The surface covered by this nanobody (VHH) consisted of several β-strands, a neighboring helix and nearby loops on ribose-5-phosphate isomerase from Aerococcaceae, whose sequence here may represent a single domain. All structures and rankings were computed, and none reflects a measured affinity.

Target sequence: MKLIDVTNSHSDLVTRQLENTDSHSVRVYSVGPCTVIYTIANTHQNIIIINKTRPVRQREIDFVLGKLLPDTNVDELETIKGDNFIQFELKN

Starting nanobody: QLQLVESGGGLVQAGGSMRLSCAASGTGIIDYMGWHRQAPGKQRELVARISLSGTYYDDSVKGRFTISRDNTKNTVYLQMNSLKVEDTAVYYCAANVIVDRGGEYVPQDYWGQGTQVTVSS

Residues are numbered sequentially along each chain, not by an antibody scheme. Every replacement was in the binder, and each variant was built from and compared with the template, the best design up to that point.

R49G, in CDR2, ranked worse. The arginine had hydrogen-bonded to the backbone of target N20, on the helix. Losing that bond was a plausible cost, although the glycine's placement was too uncertain to interpret.

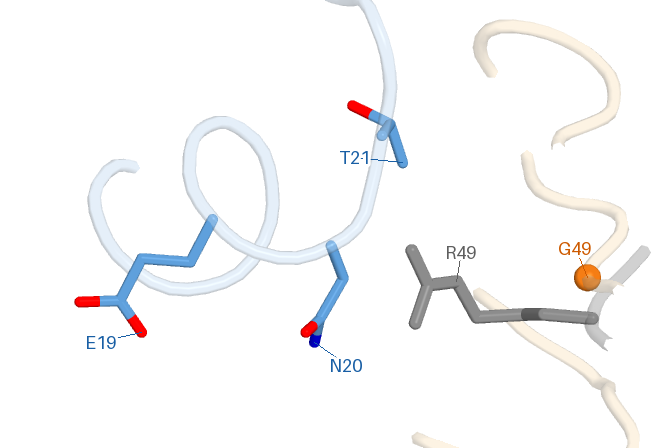
R49G is shown beside target E19, N20 and T21, with the old side chain in gray, the new residue in orange and the target in blue. Here and below, any dashes link polar atoms that lie close in one sampled model; the text follows the consensus of the predictions, so the two can differ.

P107L, in CDR3, was predicted to boost binding and entered the template. Proline had rested against target D12, L13 and R16. Leucine lay against R16 and Q17 and made a backbone hydrogen bond to R16. A less constrained backbone may have suited the helix, outweighing the contacts lost between binder I98 and target L13 and between binder E104 and target S9.

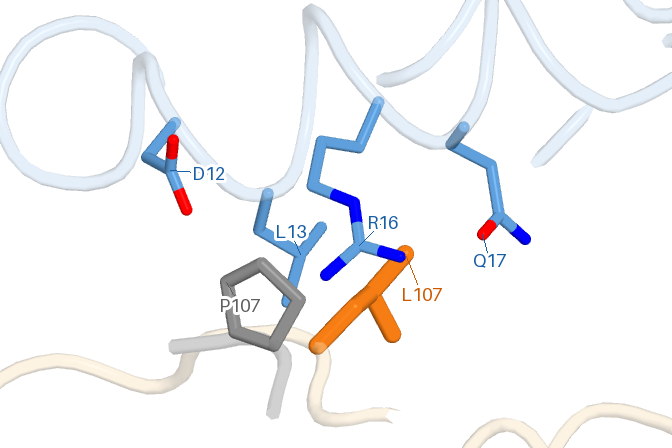
P107L is shown with target D12, L13, R16 and Q17.

G54T, in CDR2, ranked far better and was carried forward. Glycine had made no lasting contact, whereas threonine leaned on target H44 and hydrogen-bonded to target E89 through both backbone and side chain. Binder S51 also gained a bond to E89, and binder L52 and Y32 reached target E78 and T21, respectively. Threonine probably helped fasten CDR2 along the strand carrying E89.

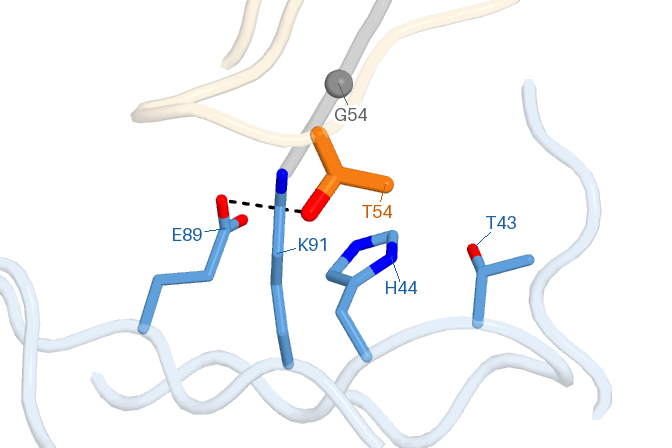
G54T is shown with target T43, H44, E89 and K91.

L52R+D109Y was expected to hurt greatly. In CDR2, leucine had nestled among target strand residues E78, T79, I80, Q87 and E89, and arginine gave up T79 and Q87. In CDR3, tyrosine exchanged the aspartate's salt bridge to target R16 for contact with N20. Either loss could have mattered.

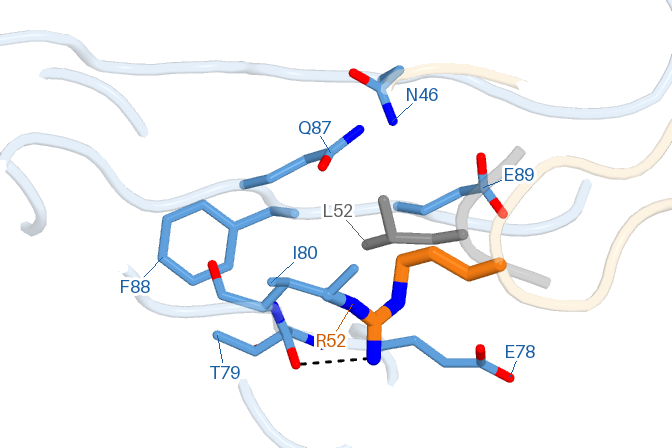
L52R is shown with target E78, T79, I80, Q87 and E89.

L52G was predicted to be harmful. Glycine only grazed target E89, and the bonds to E89 from binder S51 and the T54 backbone disappeared. The leucine therefore seemed both to cover the strands and to position its neighbors.

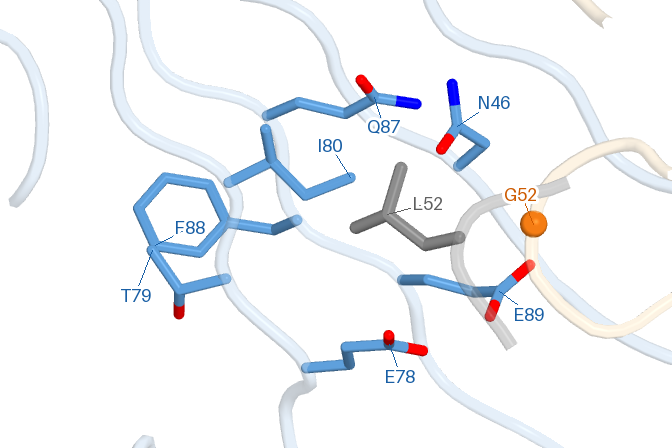
L52G is shown with target E78, T79, I80, Q87 and E89.

I29F+L52G ranked far worse. Glycine again removed the leucine's packing, while phenylalanine in CDR1 kept target I48 and F85 but traded I50 for Q87. Because the pair fared worse than L52G alone, the aromatic ring probably fitted this hydrophobic patch less well than isoleucine.

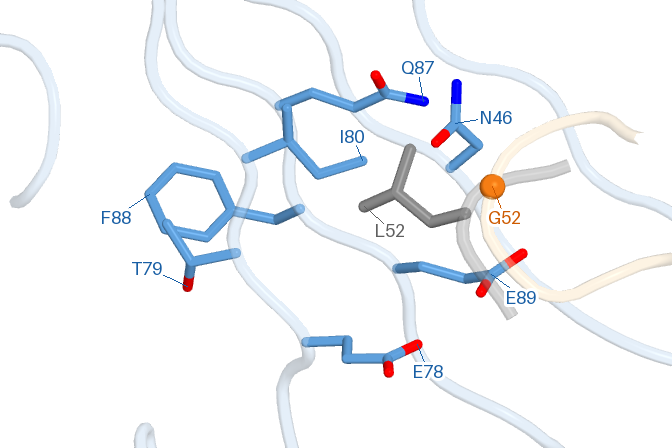
The L52G replacement of this pair is shown with target I80, Q87 and E89.

L52K was predicted to diminish binding sharply. Lysine formed a salt bridge with target E78 but lacked the leucine's contacts with T79 and Q87, and the backbones of binder positions 52 and 54 no longer bonded to target E89. A complementary charge was apparently a poor substitute for a close nonpolar fit.

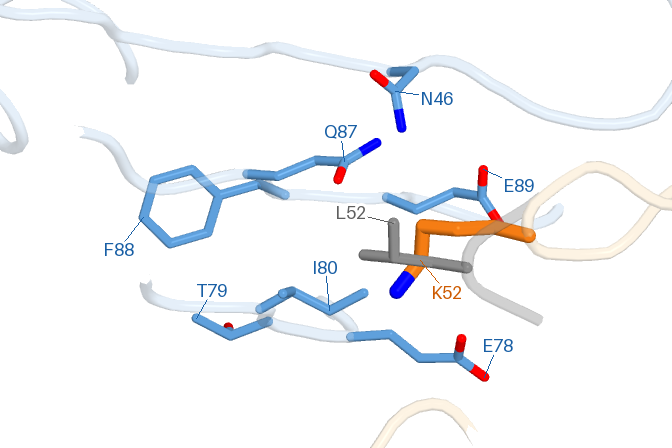
L52K is shown with target E78, T79, I80, Q87 and E89.

D31E, in CDR1, was expected to help and joined the template. Both acids hydrogen-bonded to target Q17. Elsewhere, binder Y32 gained packing against target H44, and binder D100 lost packing against target K52. The longer side chain may have let CDR1 settle more comfortably, but the contacts gave no clear explanation.

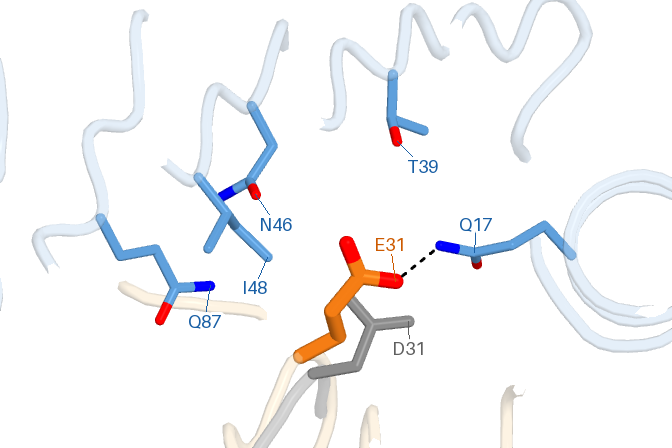
D31E is shown with target Q17, T39, N46 and I48.

R49G, repeated on this newer template, again ranked worse. By now the arginine only brushed target N20, T21 and D22, yet its removal cost binder Y32 its contact with target T21 and its hydrogen bonds to D22 and H44. R49 may have served largely to support that tyrosine.

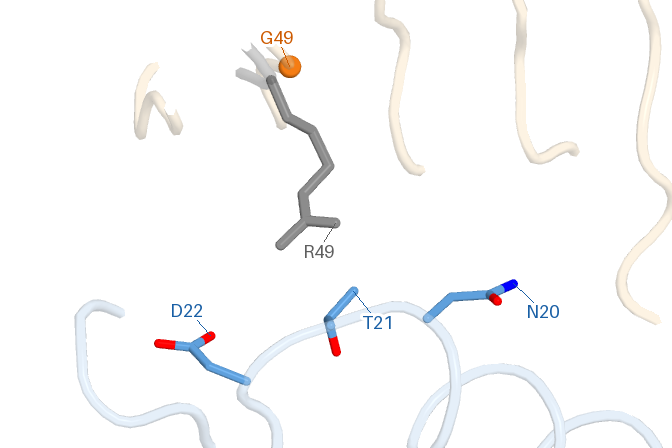
R49G is shown with target N20, T21 and D22.

L52Y+G103N was predicted to be very harmful. Tyrosine lost the leucine's contacts with target T79 and Q87 and its backbone bond to E89, and binder framework residue N71 left target I80. The asparagine in CDR3 found no stable partner. Earlier variants made position 52 the likelier cause, though this pair could not establish that.

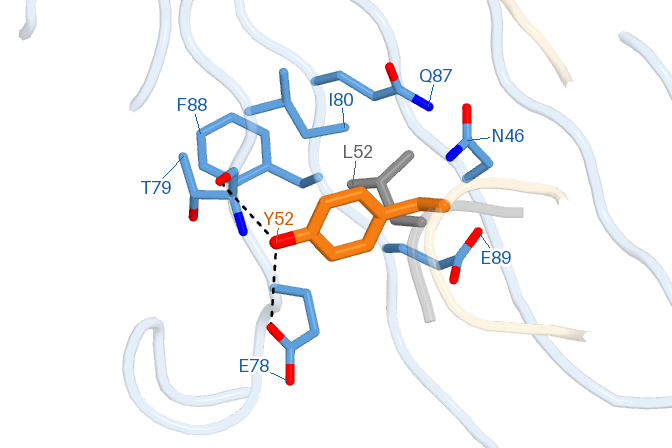
L52Y is shown with target E78, T79, I80, Q87 and E89.

S53Q, in CDR2, ranked about the same, leaving the template unchanged. Glutamine kept the contact with target E78 and the backbone bond to E89, and rested against E89 where the serine's side chain had hydrogen-bonded to it. The hydroxyl thus appeared dispensable.

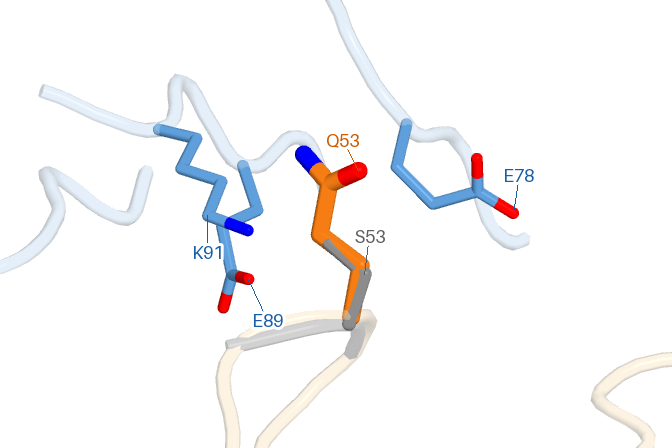
S53Q is shown with target E78, E89 and K91.

S51K, in CDR2, was expected to hurt. Serine had hydrogen-bonded to target E89, whereas lysine bonded to H44 and pressed against both. Binder Y32 lost its hold on target H44 and D22, suggesting that the long side chain crowded it out.

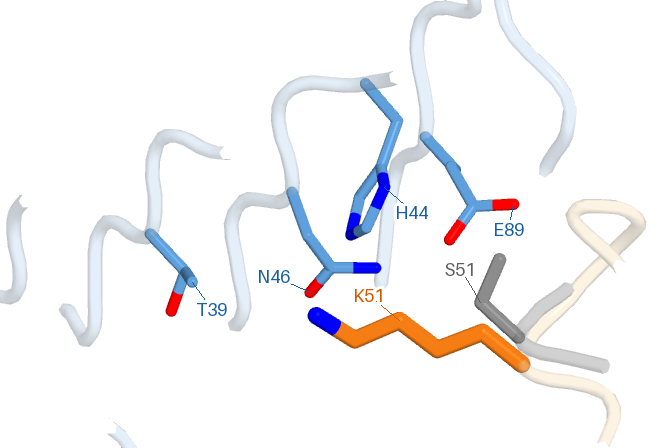
S51K is shown with target T39, H44, N46 and E89.

E31F+L107P ranked far worse. Phenylalanine touched target Q17 and I48 but could not make the glutamate's hydrogen bond to Q17, and binder Y32 lost its bonds to target D22 and H44. Proline, touching target L13 instead of Q17, undid an earlier favorable replacement, so the phenylalanine's own share was unclear.

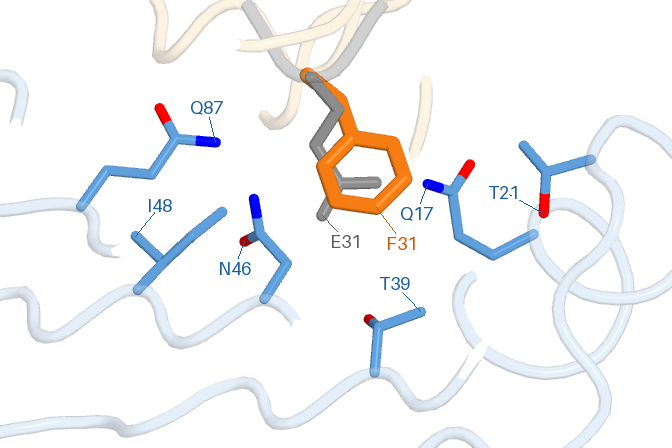
E31F is shown with target Q17, T21, N46 and I48.

For I29Q+S53R, binding was predicted to diminish greatly. Glutamine hydrogen-bonded to target Q87 but lost I50, placing a polar amide beside the hydrophobic I48 and F85. Arginine retained the serine's contact with target E78 and backbone bond to E89, but not the side-chain bond. This variant alone could not separate their effects.

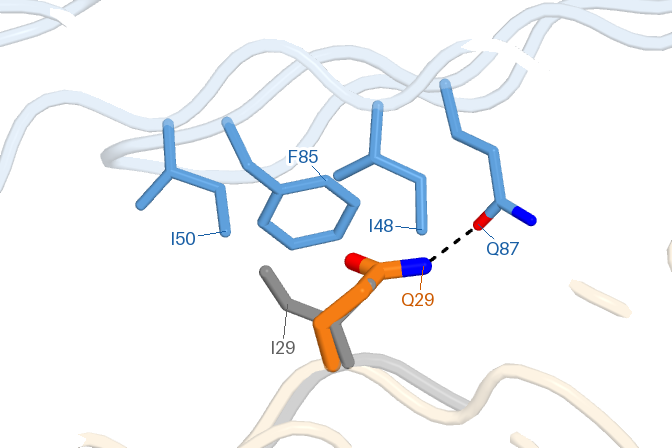
I29Q is shown with target I48, I50, F85 and Q87.

I30S+V106R was predicted to be harmful. Position 30 in CDR1 skimmed target Q87 before and after. In CDR3, valine had scarcely reached target D12 and L13, while arginine formed a salt bridge with D12. These contacts did not explain the decline.

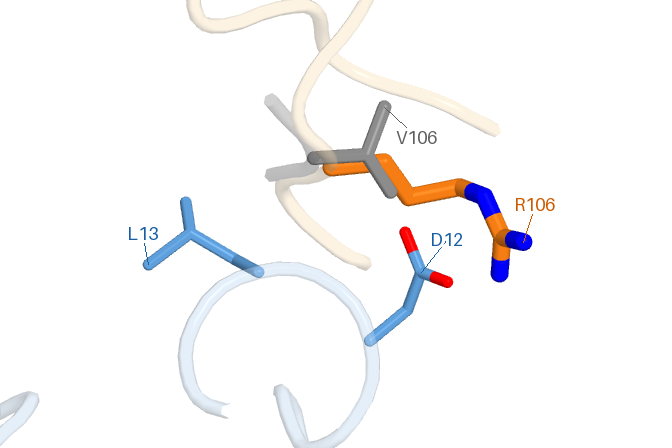
V106R is shown with target D12 and L13.

Y105V, in CDR3, was expected to hurt badly. Tyrosine had spread across target T35, I50 and K52 while its backbone bonded to H10. Valine lost all of these and met only target L13, presumably being too short to span the same surface.

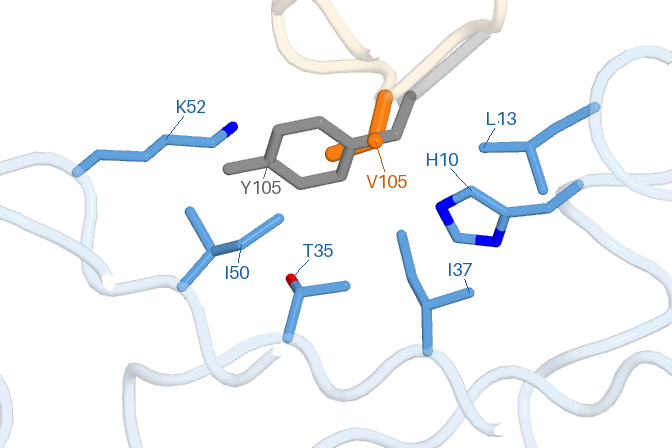
Y105V is shown with target H10, L13, T35, I50 and K52.

T54D+Y105W ranked worse. Aspartate hydrogen-bonded to target T43 and H44 but lost the threonine's side-chain bond to E89, and brought a negative charge near that acid. Tryptophan preserved the tyrosine's packing and bonded to target T35, but the backbone bond to H10 was gone. Either replacement could have been responsible.

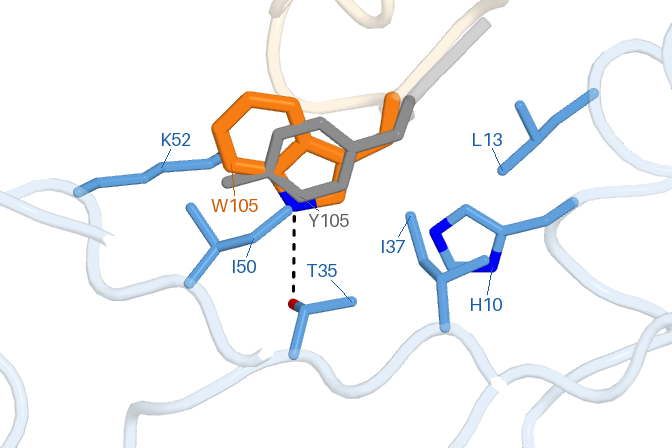
Y105W is shown with target H10, T35, I50 and K52.

S53R alone was predicted to be harmless but no better, and was not kept. Arginine held the backbone bond to target E89 and exchanged the serine's side-chain bond for a salt bridge with target E78. This neutral result pointed to I29Q as the main liability in I29Q+S53R.

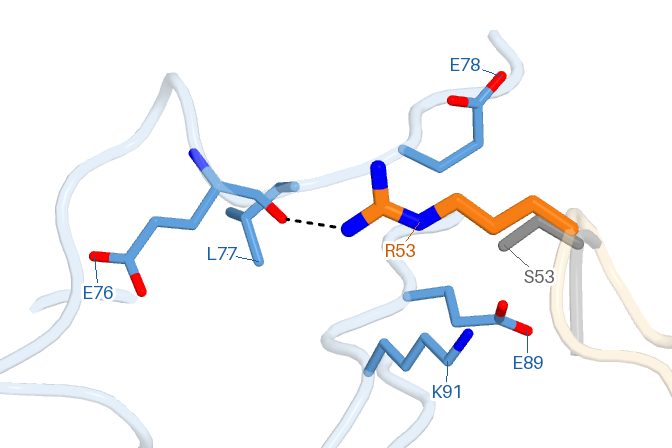
S53R is shown with target E76, E78, E89 and K91.

S51A+G103F was predicted to be helpful, and both replacements were kept. Alanine gave up the serine's bond to target E89 and sat against H44. Phenylalanine made no persistent contact where glycine had grazed target H10 and K52. Binder E31 gained a hydrogen bond to target N46, and binder D100 and the G102 backbone gained contacts with target K52, while binder D109 lost its salt bridge to target R16. The loops may have settled into a better fit, but neither replacement could be credited alone.

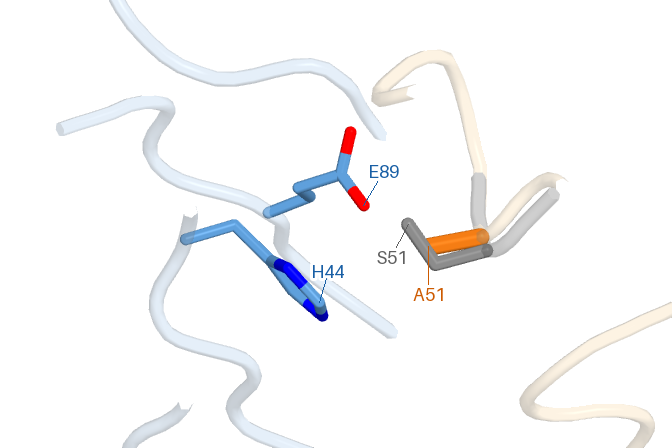
S51A is shown with target H44 and E89.

The best design overall carried D31E+S51A+G54T+G103F+P107L. It ranked far better than the start, and its interface was predicted with confidence.

Final nanobody: QLQLVESGGGLVQAGGSMRLSCAASGTGIIEYMGWHRQAPGKQRELVARIALSTTYYDDSVKGRFTISRDNTKNTVYLQMNSLKVEDTAVYYCAANVIVDRGFEYVLQDYWGQGTQVTVSS

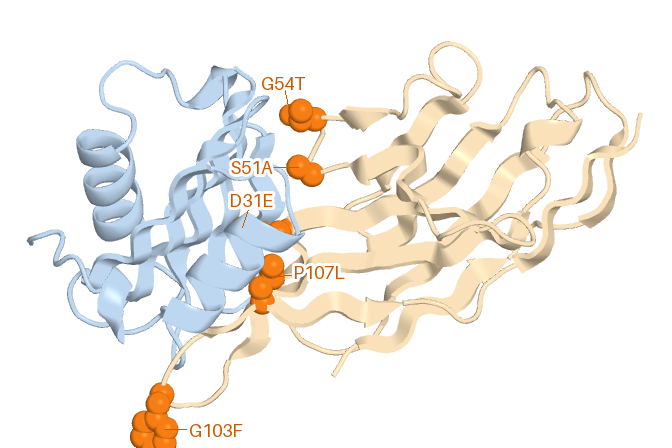
The final complex is shown with the target in pale blue, the binder in pale orange and side chains that differ from the start as orange spheres.

The predictions favored a binder whose CDR2 backbone, at positions 52 to 54, hydrogen-bonded to target E89. Leucine at 52 covered the surrounding strands and outranked both glycine and lysine, while variants with arginine or tyrosine there also fared poorly. Threonine suited 54, supplying both packing and a hydroxyl. Position 51 did best with a small side chain, whereas 53 accepted serine, glutamine or arginine.

Around target I50, the predictions favored an aliphatic isoleucine at binder position 29 and the broad ring of tyrosine at 105. Along the helix they preferred glutamate at 31 and leucine at 107, with arginine retained at 49. The changes to avoid were those that stripped packing from binder positions 29, 52 or 105, or drew binder Y32 away from target D22 and H44. Charge pairing alone was a poor guide, since no variant that added a salt bridge to target E78 or D12 ranked better than its template.